# A minibinder against a bacterial DUF3455 domain-containing protein

Target, the DUF3455 domain-containing protein: MLSFPATAKGVQIYECRVKKDTTAQYEWVLRAPEADLFDGRGKRIGRHYGGPTWESSDGSKVIGEVKGSEPSTDAKAIPWLLLQAKTHDGNGIFSRVNIIQRLETVGGKPPAEGCDQSGSGKEVRVPYTAVYYFYASKP

Starting minibinder, 64 residues: MTAKEIRKKFIRELKKIRDGREGLKYLPKILEKYDLDEEDMIKLVDIIVEYLKKRNGDDDDDDF

The predicted pose of the binder on its target:
Amino acid sequence: MLSFPATAKGVQIYECRVKKDTTAQYEWVLRAPEADLFDGRGKRIGRHYGGPTWESSDGSKVIGEVKGSEPSTDAKAIPWLLLQAKTHDGNGIFSRVNIIQRLETVGGKPPAEGCDQSGSGKEVRVPYTAVYYFYASKP
Amino acid sequence: MTAKEIRKKFIRELKKIRDGREGLKYLPKILEKYDLDEEDMIKLVDIIVEYLKKRNGDDDDDDF
């Protein structure tokens, strides 16, 4: 396999919704990330958005599925993830990516407050950073 | 490779890692040196998930 990192800088977008099968309990639900992806030299190489989807500037895309998680070393950060690639589109750096990790997360957790009946339907954008590792099969 | 062959390689490489390096950060990397194709990598993900469930002894994770 080959691996390469990308730094994500952006937001986790949450919506305040009533909990399924309840009448009075509300929760922040993740709608989507919205982030830029940077290589080790700081060049923007793509973007990350709902699906979850990683899209390169070369037009290639990969859509993942979460398979595992563990808490971040930062208790205030979103968890670390293991994902399996589900779908590919285009031709480029993401076309042979089959394993994705979200590591070294900072921020991104939903607010502790503000999601109740009066806040129903409210959207919040919470800053986060992470390091994604992409694992590809060799041609 | 078969899932059985990949699992043998996974266990062999696990014995080489230091304490506290059995988490998500390191587990895919332990087979990076091998020439895994797409199907092998899918099997590796399943093997990692299975290992983490057994290590934690937690049947509640089966509900995800």
């Amino acid at each position: 396999m080959l691996s390469f990192p990308a730094t994500a800088k952006g937001v986790q977008i949450y919506e305040c919704r009533v909990k399924k099968d309840t009448t009075a309990q509300y929760e922040w639900v993740l709608r989507a990330p919205e982030a830029d992806l940077f290589d080790g030299r700081g060049k923007r190489i793509g973007r990350h958005y709902g699906g979850p989807t990683w899209e390169s500037s070369d037009g290639s895309k990969v859509i993942g599925e979460v398979k595992g998680s563990e808490p971040s070393t930062d208790a205030k950060a979103i968890p670390w993830l293991l994902l399996q690639a589900k779908t590919h589109d285009g031709n480029g750096i993401f076309s042979r990516v089959n394993i994705i990790q979200r590591l070294e997360t900072v921020g991104g957790k939903p607010p502790a407050e503000g999601c109740d009946q009066s806040g129903s339907g409210k959207e919040v954008r919470v800053p986060y950073t992470a390091v994604y590792y992409f694992y590809a099969s060799k041609p | 490779m078969t899932a059985k062959e990949i699992r043998k390689k996974f266990i062999r490489e696990l014995k080489k890692i230091r304490d506290g390096r059995e988490g998500l950060k390191y587990l895919p990397k332990i087979l990076e040196k091998y020439d895994l194709d797409e199907e092998d990598m899918i099997k590796l993900v399943d093997i990692i998930v299975e290992y983490l469930k057994k290590r934690n002894g937690d049947d509640d994770d089966d509900d995800f």

The site lay mainly on the target's strands, where hydrophobic Trp80, Leu82, Ile99, Leu103, Tyr133 and Tyr135 were joined by polar residues such as Lys67, Glu70, Gln84, Asn98 and Gln101. The binder met this surface with helices 2 and 3.

All structures and binding outcomes described here were computed, and none was measured. Each variant was made from the best design so far, called the parent, and compared with it. Substitutions were always in the binder.

## Helices 2 and 3 across the strands

Ile42Leu and Val45Tyr, both in helix 3, made predicted binding much weaker. Val45 had rested against target Lys67, Gln84 and Ile99, whereas the tyrosine lay on Gly68 and Leu82. Binder residue 42 moved from target Gln84 to Ile99. The whole binder shifted, and its Leu24 lost several contacts, suggesting that the ring was too bulky for the valine's place.

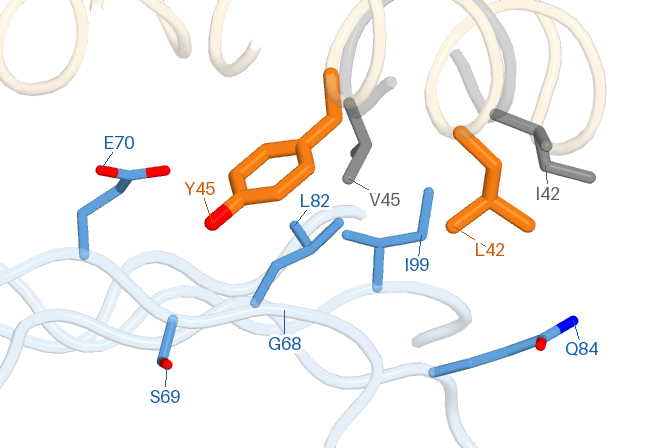
Val45Tyr and Ile42Leu near target Gly68, Leu82, Gln84 and Ile99, with the parent overlaid on the new pose, old side chains gray, new ones orange and target residues blue. These views use one predicted model apiece and draw its polar contacts as dashes; the text follows the consensus of the predictions, so the two can differ.

The variant with Pro28Val, Glu38Ala, Ile42Gln and Val49Ile came out ahead in the prediction and became the parent. In helix 2, residue 28 left target Ile99, Gln101 and Tyr135 for Tyr133. In helix 3, Gln42 hydrogen-bonded to target Gln84, Ala38 only grazed target Asn98, and Ile49 stayed on target Lys67. The binder repositioned, bringing its Arg21 to target Ser72 and Thr73. Removing a helical proline and giving target Gln84 a polar partner may both have helped.

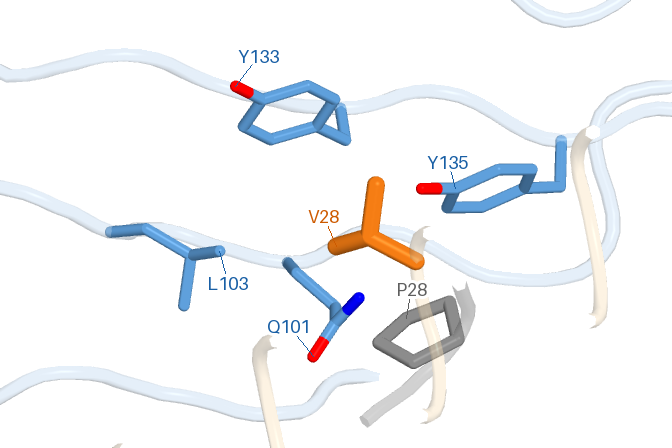
Pro28Val near target Gln101, Leu103, Tyr133 and Tyr135, with the parent overlaid on the new pose.

Glu32Asp, Leu36Tyr, Val45Met and Leu52Gln were together strongly disfavored by the calculation. Met45 in helix 3 kept the valine's partners and also reached target Leu82. Binder Asp32 and Gln52 hydrogen-bonded to target Ser3 and Glu70, respectively, while loop residue 36 retained its backbone bond to target Lys138. These contacts did not explain the loss, although aspartate is generally a poorer helix former than glutamate.

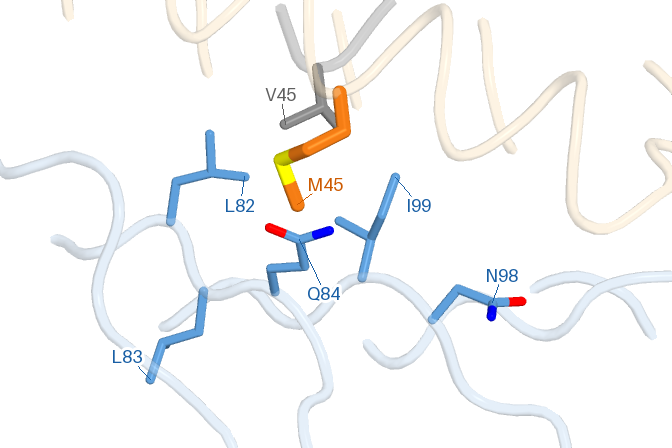
Val45Met beside target Leu82, Gln84 and Ile99.

With Leu27Thr in helix 2 and Ile49Gln in helix 3, predicted binding was essentially unchanged, and the parent stayed. Thr27 replaced a marginal contact with a hydrogen bond to target Gln101. Gln49 still lay against target Lys67 and now bonded to its backbone. However, binder Arg21 lost its bond to target Ser72. New hydrogen bonds may have brought little because polar groups must give up water to form them.

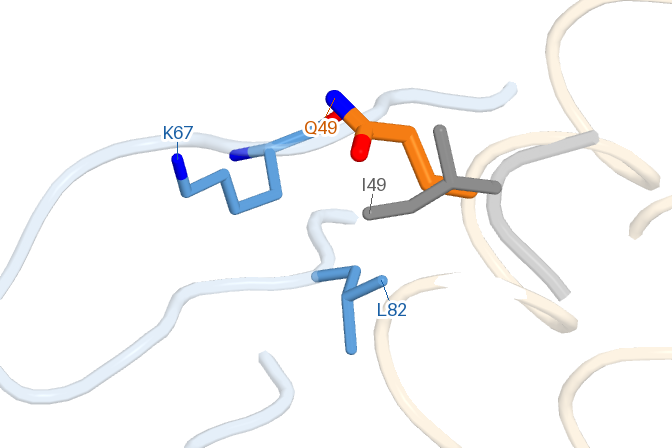
Ile49Gln with target Lys67 and Leu82.

## The Trp80 patch and the binder's tail

Leu24His, Leu36Phe, Ile48Leu and Phe64Trp were predicted to destabilize the complex greatly. In the parent, Leu24 of helix 2 nestled against target Glu70, Trp80 and Leu103, and the terminal Phe64 lay on a separate patch including target Pro33 and Pro52. The variant could not be placed reliably, so its contacts were unknown. A polar histidine on the Trp80 patch was one plausible cause.

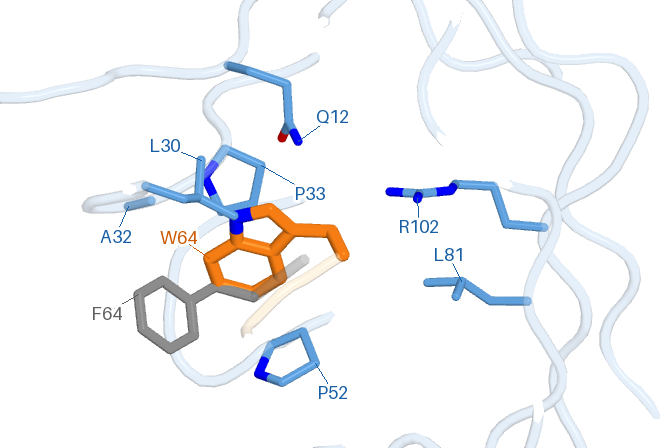
Phe64Trp, overlaid on the parent's pose, near target Leu30, Ala32, Pro33 and Pro52.

The combination of Leu24Glu, Gln42Leu, Asp58Glu and Asp60Asn fell far behind in the prediction. Again, no dependable pose emerged. Glutamate would have put a charge on a hydrophobic patch next to acidic target Glu70, and Leu42 could not have kept the side-chain hydrogen bond to target Gln84. The two tail aspartates had made no lasting contact, which left them less likely causes.

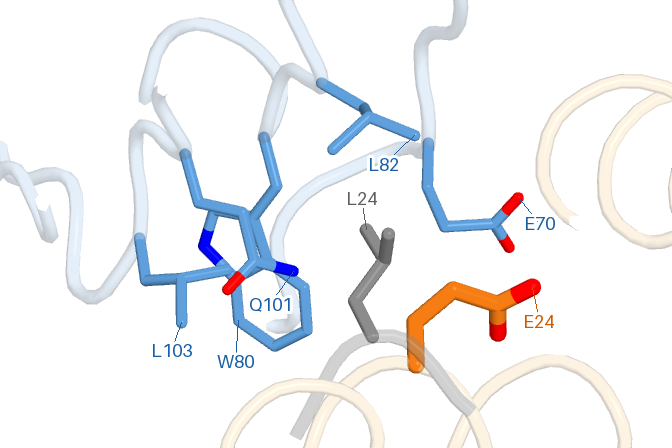
Leu24Glu among target Glu70, Trp80, Leu82 and Leu103.

## Around target Leu82 and Ile99

Predicted binding was stronger with Leu27Phe and Met41Gln, and both were carried forward. Where Leu27 had hardly reached the target, the phenylalanine extended from helix 2 onto target Leu82 and Ile99. In helix 3, Gln41 kept the methionine's packing against target Ile99 and Ser137 and added hydrogen bonds to Asn98 and the Ala136 backbone. The pair seemed to match a hydrophobic center and a polar rim, though their separate contributions were unknown.

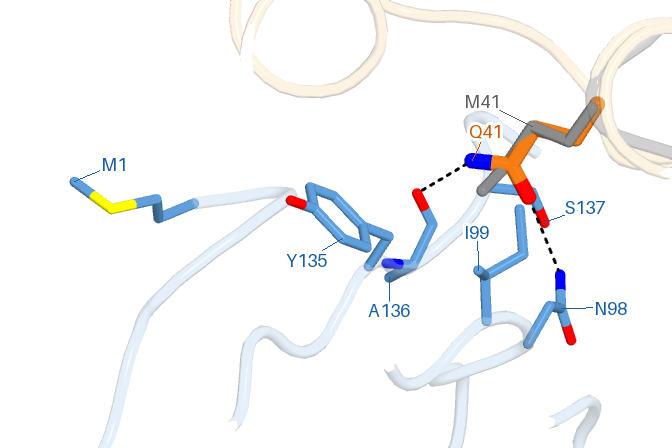
Met41Gln with target Asn98, Ile99, Ala136 and Ser137.

The calculation heavily disfavored the set Arg21His, Phe27Tyr, Asp35Trp and Gln42His. Arg21 in helix 2 had bonded to the backbone of target Pro71 and Ser72 and leaned on Trp80, but the shorter histidine held no steady contact. Binder Tyr27 also lost hold of the target. Peripheral gains, Trp35 on target Lys138 and Pro139 and His42 on target Asn98, apparently could not make up for a loosened helix 2.

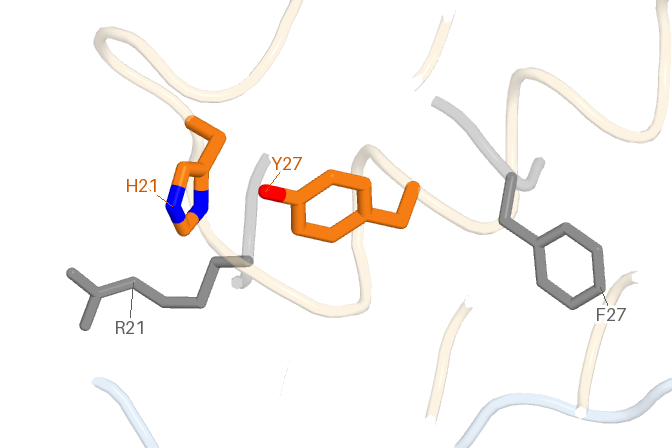
Arg21His and Phe27Tyr, with the parent overlaid on the new pose.

## The contact face of helix 2

Gly20Ala, Leu24Pro, Phe27His and Glu32Asp, all in helix 2, left predicted binding far weaker. Pro24 touched target Thr73 and Trp80 but missed the leucine's other partners, Glu70 and Leu103. His27 traded packing on target Leu82 and Ile99 for a hydrogen bond to Gln101, and binder Arg21 lost several contacts. Reduced hydrophobic burial and proline's strain on a helix were both plausible reasons.

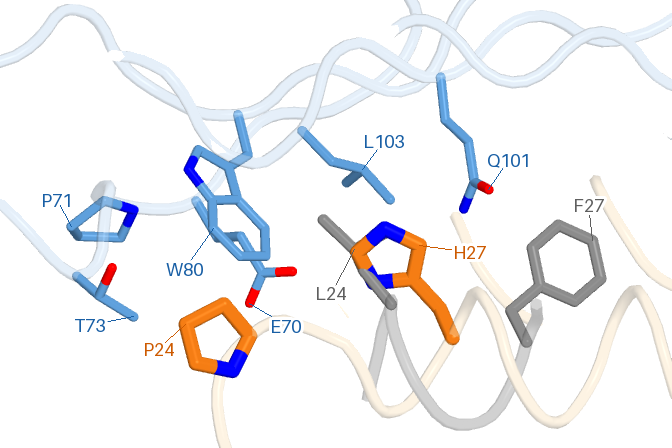
Leu24Pro and Phe27His near target Thr73, Trp80, Gln101 and Leu103, with the parent overlaid on the new pose.

A variant carrying Gly20Tyr, Lys25Phe, Glu32Gln and Asn56Gln came out far behind in the prediction. Tyr20 settled against target Glu70, which glycine had only brushed. Phe25 covered target Trp80, Leu103 and Glu104 but gave up the lysine's salt bridge to Glu104. Binder Gln32 remained marginal, and Gln56 found no steady partner. Beyond the lost bridge, the contacts offered little to explain so large a drop.

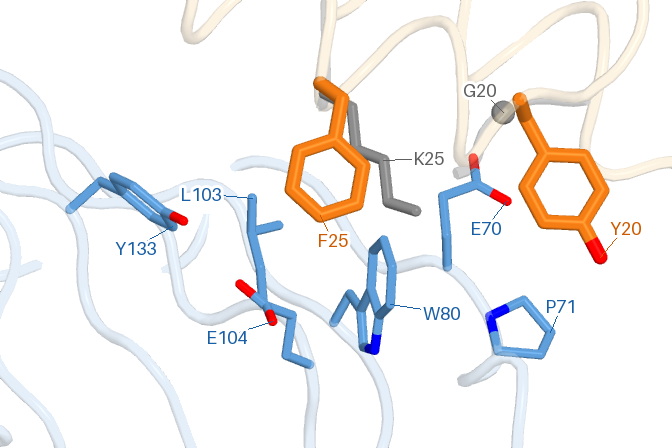
Lys25Phe and Gly20Tyr with target Glu70, Trp80, Leu103 and Glu104.

Together, Glu32Tyr, Leu52Trp, Asn56His and Phe64Val were predicted to destabilize the complex severely. Tyr32 gained packing on target Ser3, Phe4, Tyr133 and Tyr135. In helix 3, however, Trp52 lost the leucine's hold on target Gly68 and Glu70, and the tail's Val64 no longer touched target Val66 and Leu81. The salt bridge from binder Lys25 also disappeared. These losses presumably outweighed the new aromatic contact.

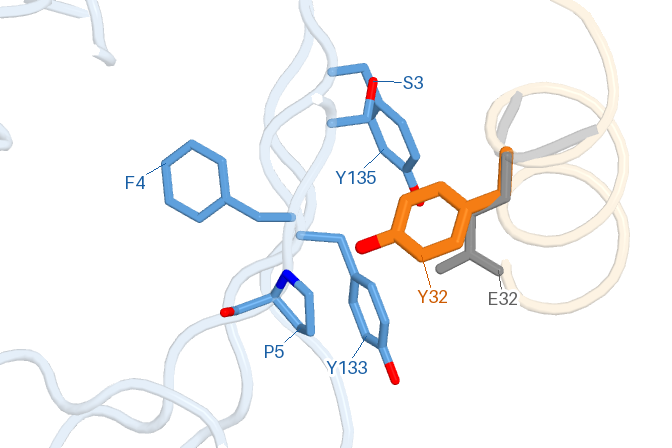
Glu32Tyr beside target Ser3, Phe4, Tyr133 and Tyr135.

For Leu24Ser with Val45His, predicted binding was much weaker. The parent's Leu24 had covered target Trp80 and Leu103, and its Val45 had sat on target Gln84 and Ile99. The variant had no trustworthy placement. Making a hydrophobic anchor polar in each helix probably removed too much of their grip.

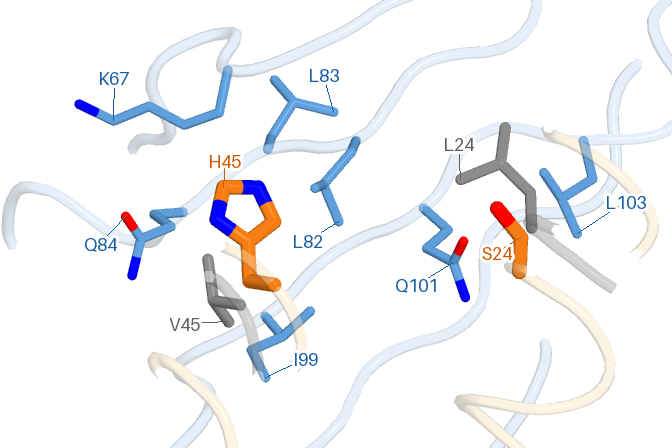
Leu24Ser and Val45His, overlaid on the parent's pose, near target Leu82, Gln84, Ile99 and Leu103.

Leu24Met and Leu31Met came out about level with the parent in the prediction and were not kept. Met24 retained the leucine's partners and added target Leu81 and Leu82, while Met31 stayed on target Tyr135 but left Ile99. Binder Gln41 lost its bond to target Asn98. A flexible hydrophobic side chain thus appeared acceptable at both helix 2 positions.

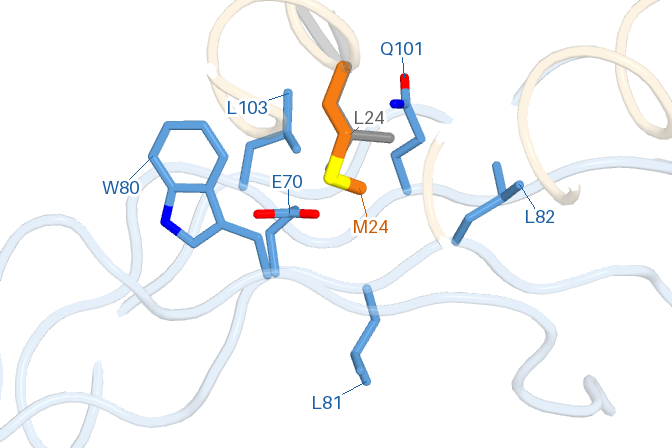
Leu24Met among target Glu70, Trp80, Leu81, Leu82 and Leu103.

## The central patch and its rim

Val28Ile and Gln41Phe were disfavored by the calculation. Ile28 added target Tyr135 to the valine's contact with Tyr133. Phe41 packed broadly but could not reproduce the glutamine's hydrogen bonds to target Asn98 and Ala136, and binder Phe27 and Leu31 both came off target Ile99. The ring may have crowded its neighbors while leaving the rim's polar groups unpaired.

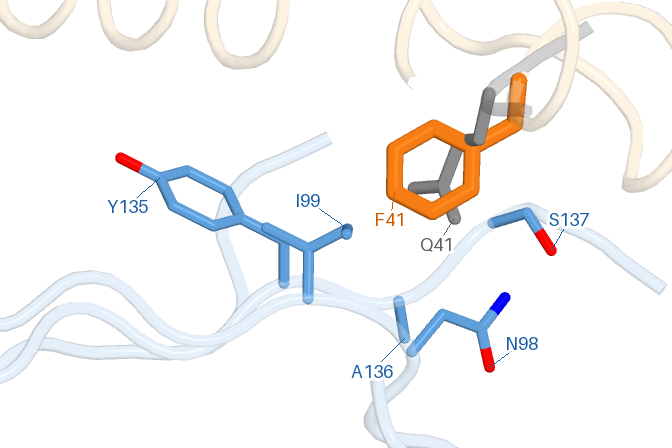
Gln41Phe with target Asn98, Ile99, Tyr135, Ala136 and Ser137.

Phe27Tyr and Leu36Tyr weakened predicted binding. Tyr27 lay on target Leu82 and Ile99 just as phenylalanine had, and loop residue 36 kept its backbone bond to target Lys138. The contacts gave no clear reason, though burying a hydroxyl against hydrophobic side chains could have carried a cost.

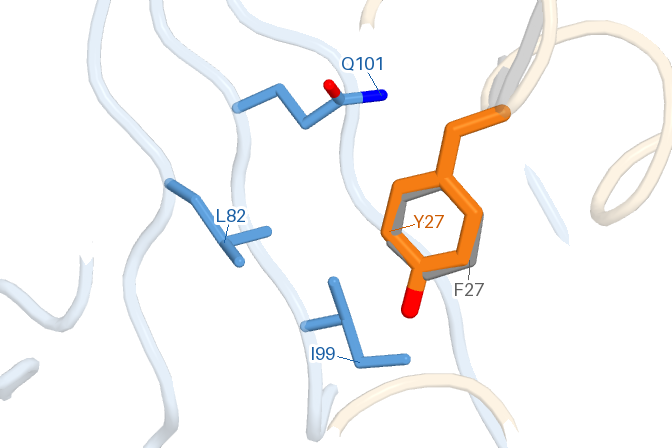
Phe27Tyr near target Leu82, Ile99 and Gln101.

Val28Lys and Ala38Leu were predicted to stabilize the complex, and this variant became the parent. Leu38 in helix 3 rested on target Asn98 and Ser137, which alanine had scarcely reached. Lys28 stayed on target Tyr133, an aromatic partner that can suit lysine's long chain and charge. Binder Asp59 gained contact with target Ser69, while binder Lys25 lost its salt bridge. Better filling of the rim was a possible explanation, but neither substitution was tested alone.

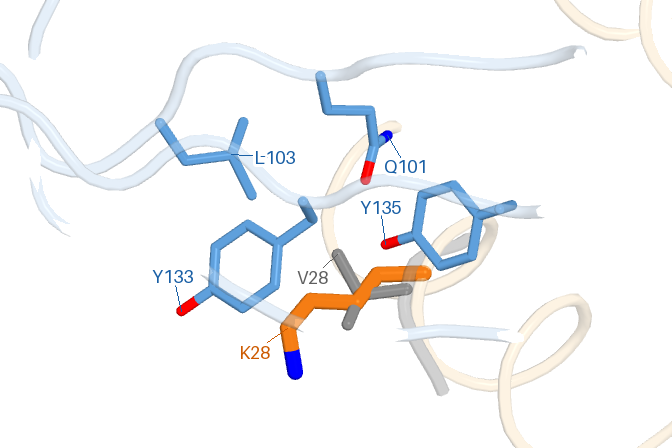
Val28Lys with target Gln101, Leu103, Tyr133 and Tyr135.

Lys28Pro and Asp59Tyr put the variant far behind in the prediction. The tail's Tyr59 moved from target Ser69 to Val66, Lys67 and Gly68. Pro28 exchanged target Tyr133 for Tyr135, binder Leu24 returned to target Leu81 and Leu82, and binder Arg21 left target Ser72 and Thr73. This resembled the starting design, which also had Pro28, so the proline may have encouraged the earlier, less favorable arrangement.

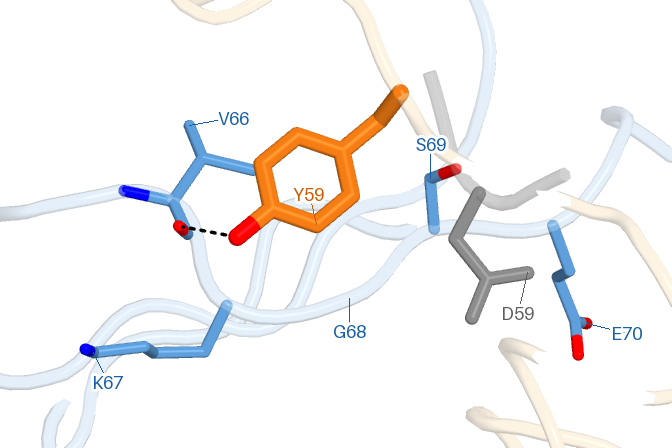
Asp59Tyr beside target Val66, Lys67, Gly68 and Ser69.

## The interface as a whole

The best design overall: MTAKEIRKKFIRELKKIRDGREGLKYFKKILEKYDLDLEDQQKLVDIIIEYLKKRNGDDDDDDF

It carried Leu27Phe, Pro28Lys, Glu38Leu, Met41Gln, Ile42Gln and Val49Ile. Its predicted binding was much stronger than the starting design's, and its interface was modelled with confidence.

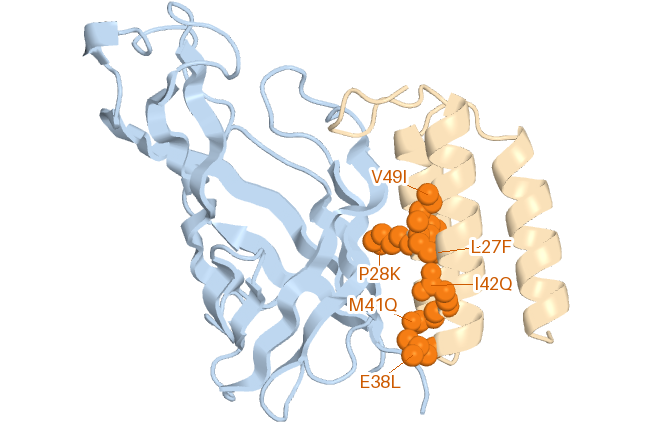
The final complex, with the target pale blue, the binder pale orange and side chains that differ from the start as orange spheres.

The predictions favored a hydrophobic center with polar partners at the rim, although substitutions always came in groups and each position's preference was inferred. On helix 2, this meant leucine or methionine at 24 against target Trp80 and Leu103, phenylalanine at 27 over target Leu82 and Ile99, and leucine or methionine at 31 on target Tyr135. Binder Arg21 reached the backbone of target Ser72, and lysine or valine at 28 suited target Tyr133.

On helix 3, the favored design had a compact valine at 45, leucines at 38 and 52, and glutamines at 41 and 42 to hydrogen-bond with target Asn98, Ala136 and Gln84.

The calculation disfavored variants with a polar residue at binder position 24, proline at 24 or 28, tyrosine or histidine at 27, phenylalanine at 41, or a larger side chain at 45. Variants that added aromatic residues around the periphery also fell behind in the prediction, even when they gained contacts.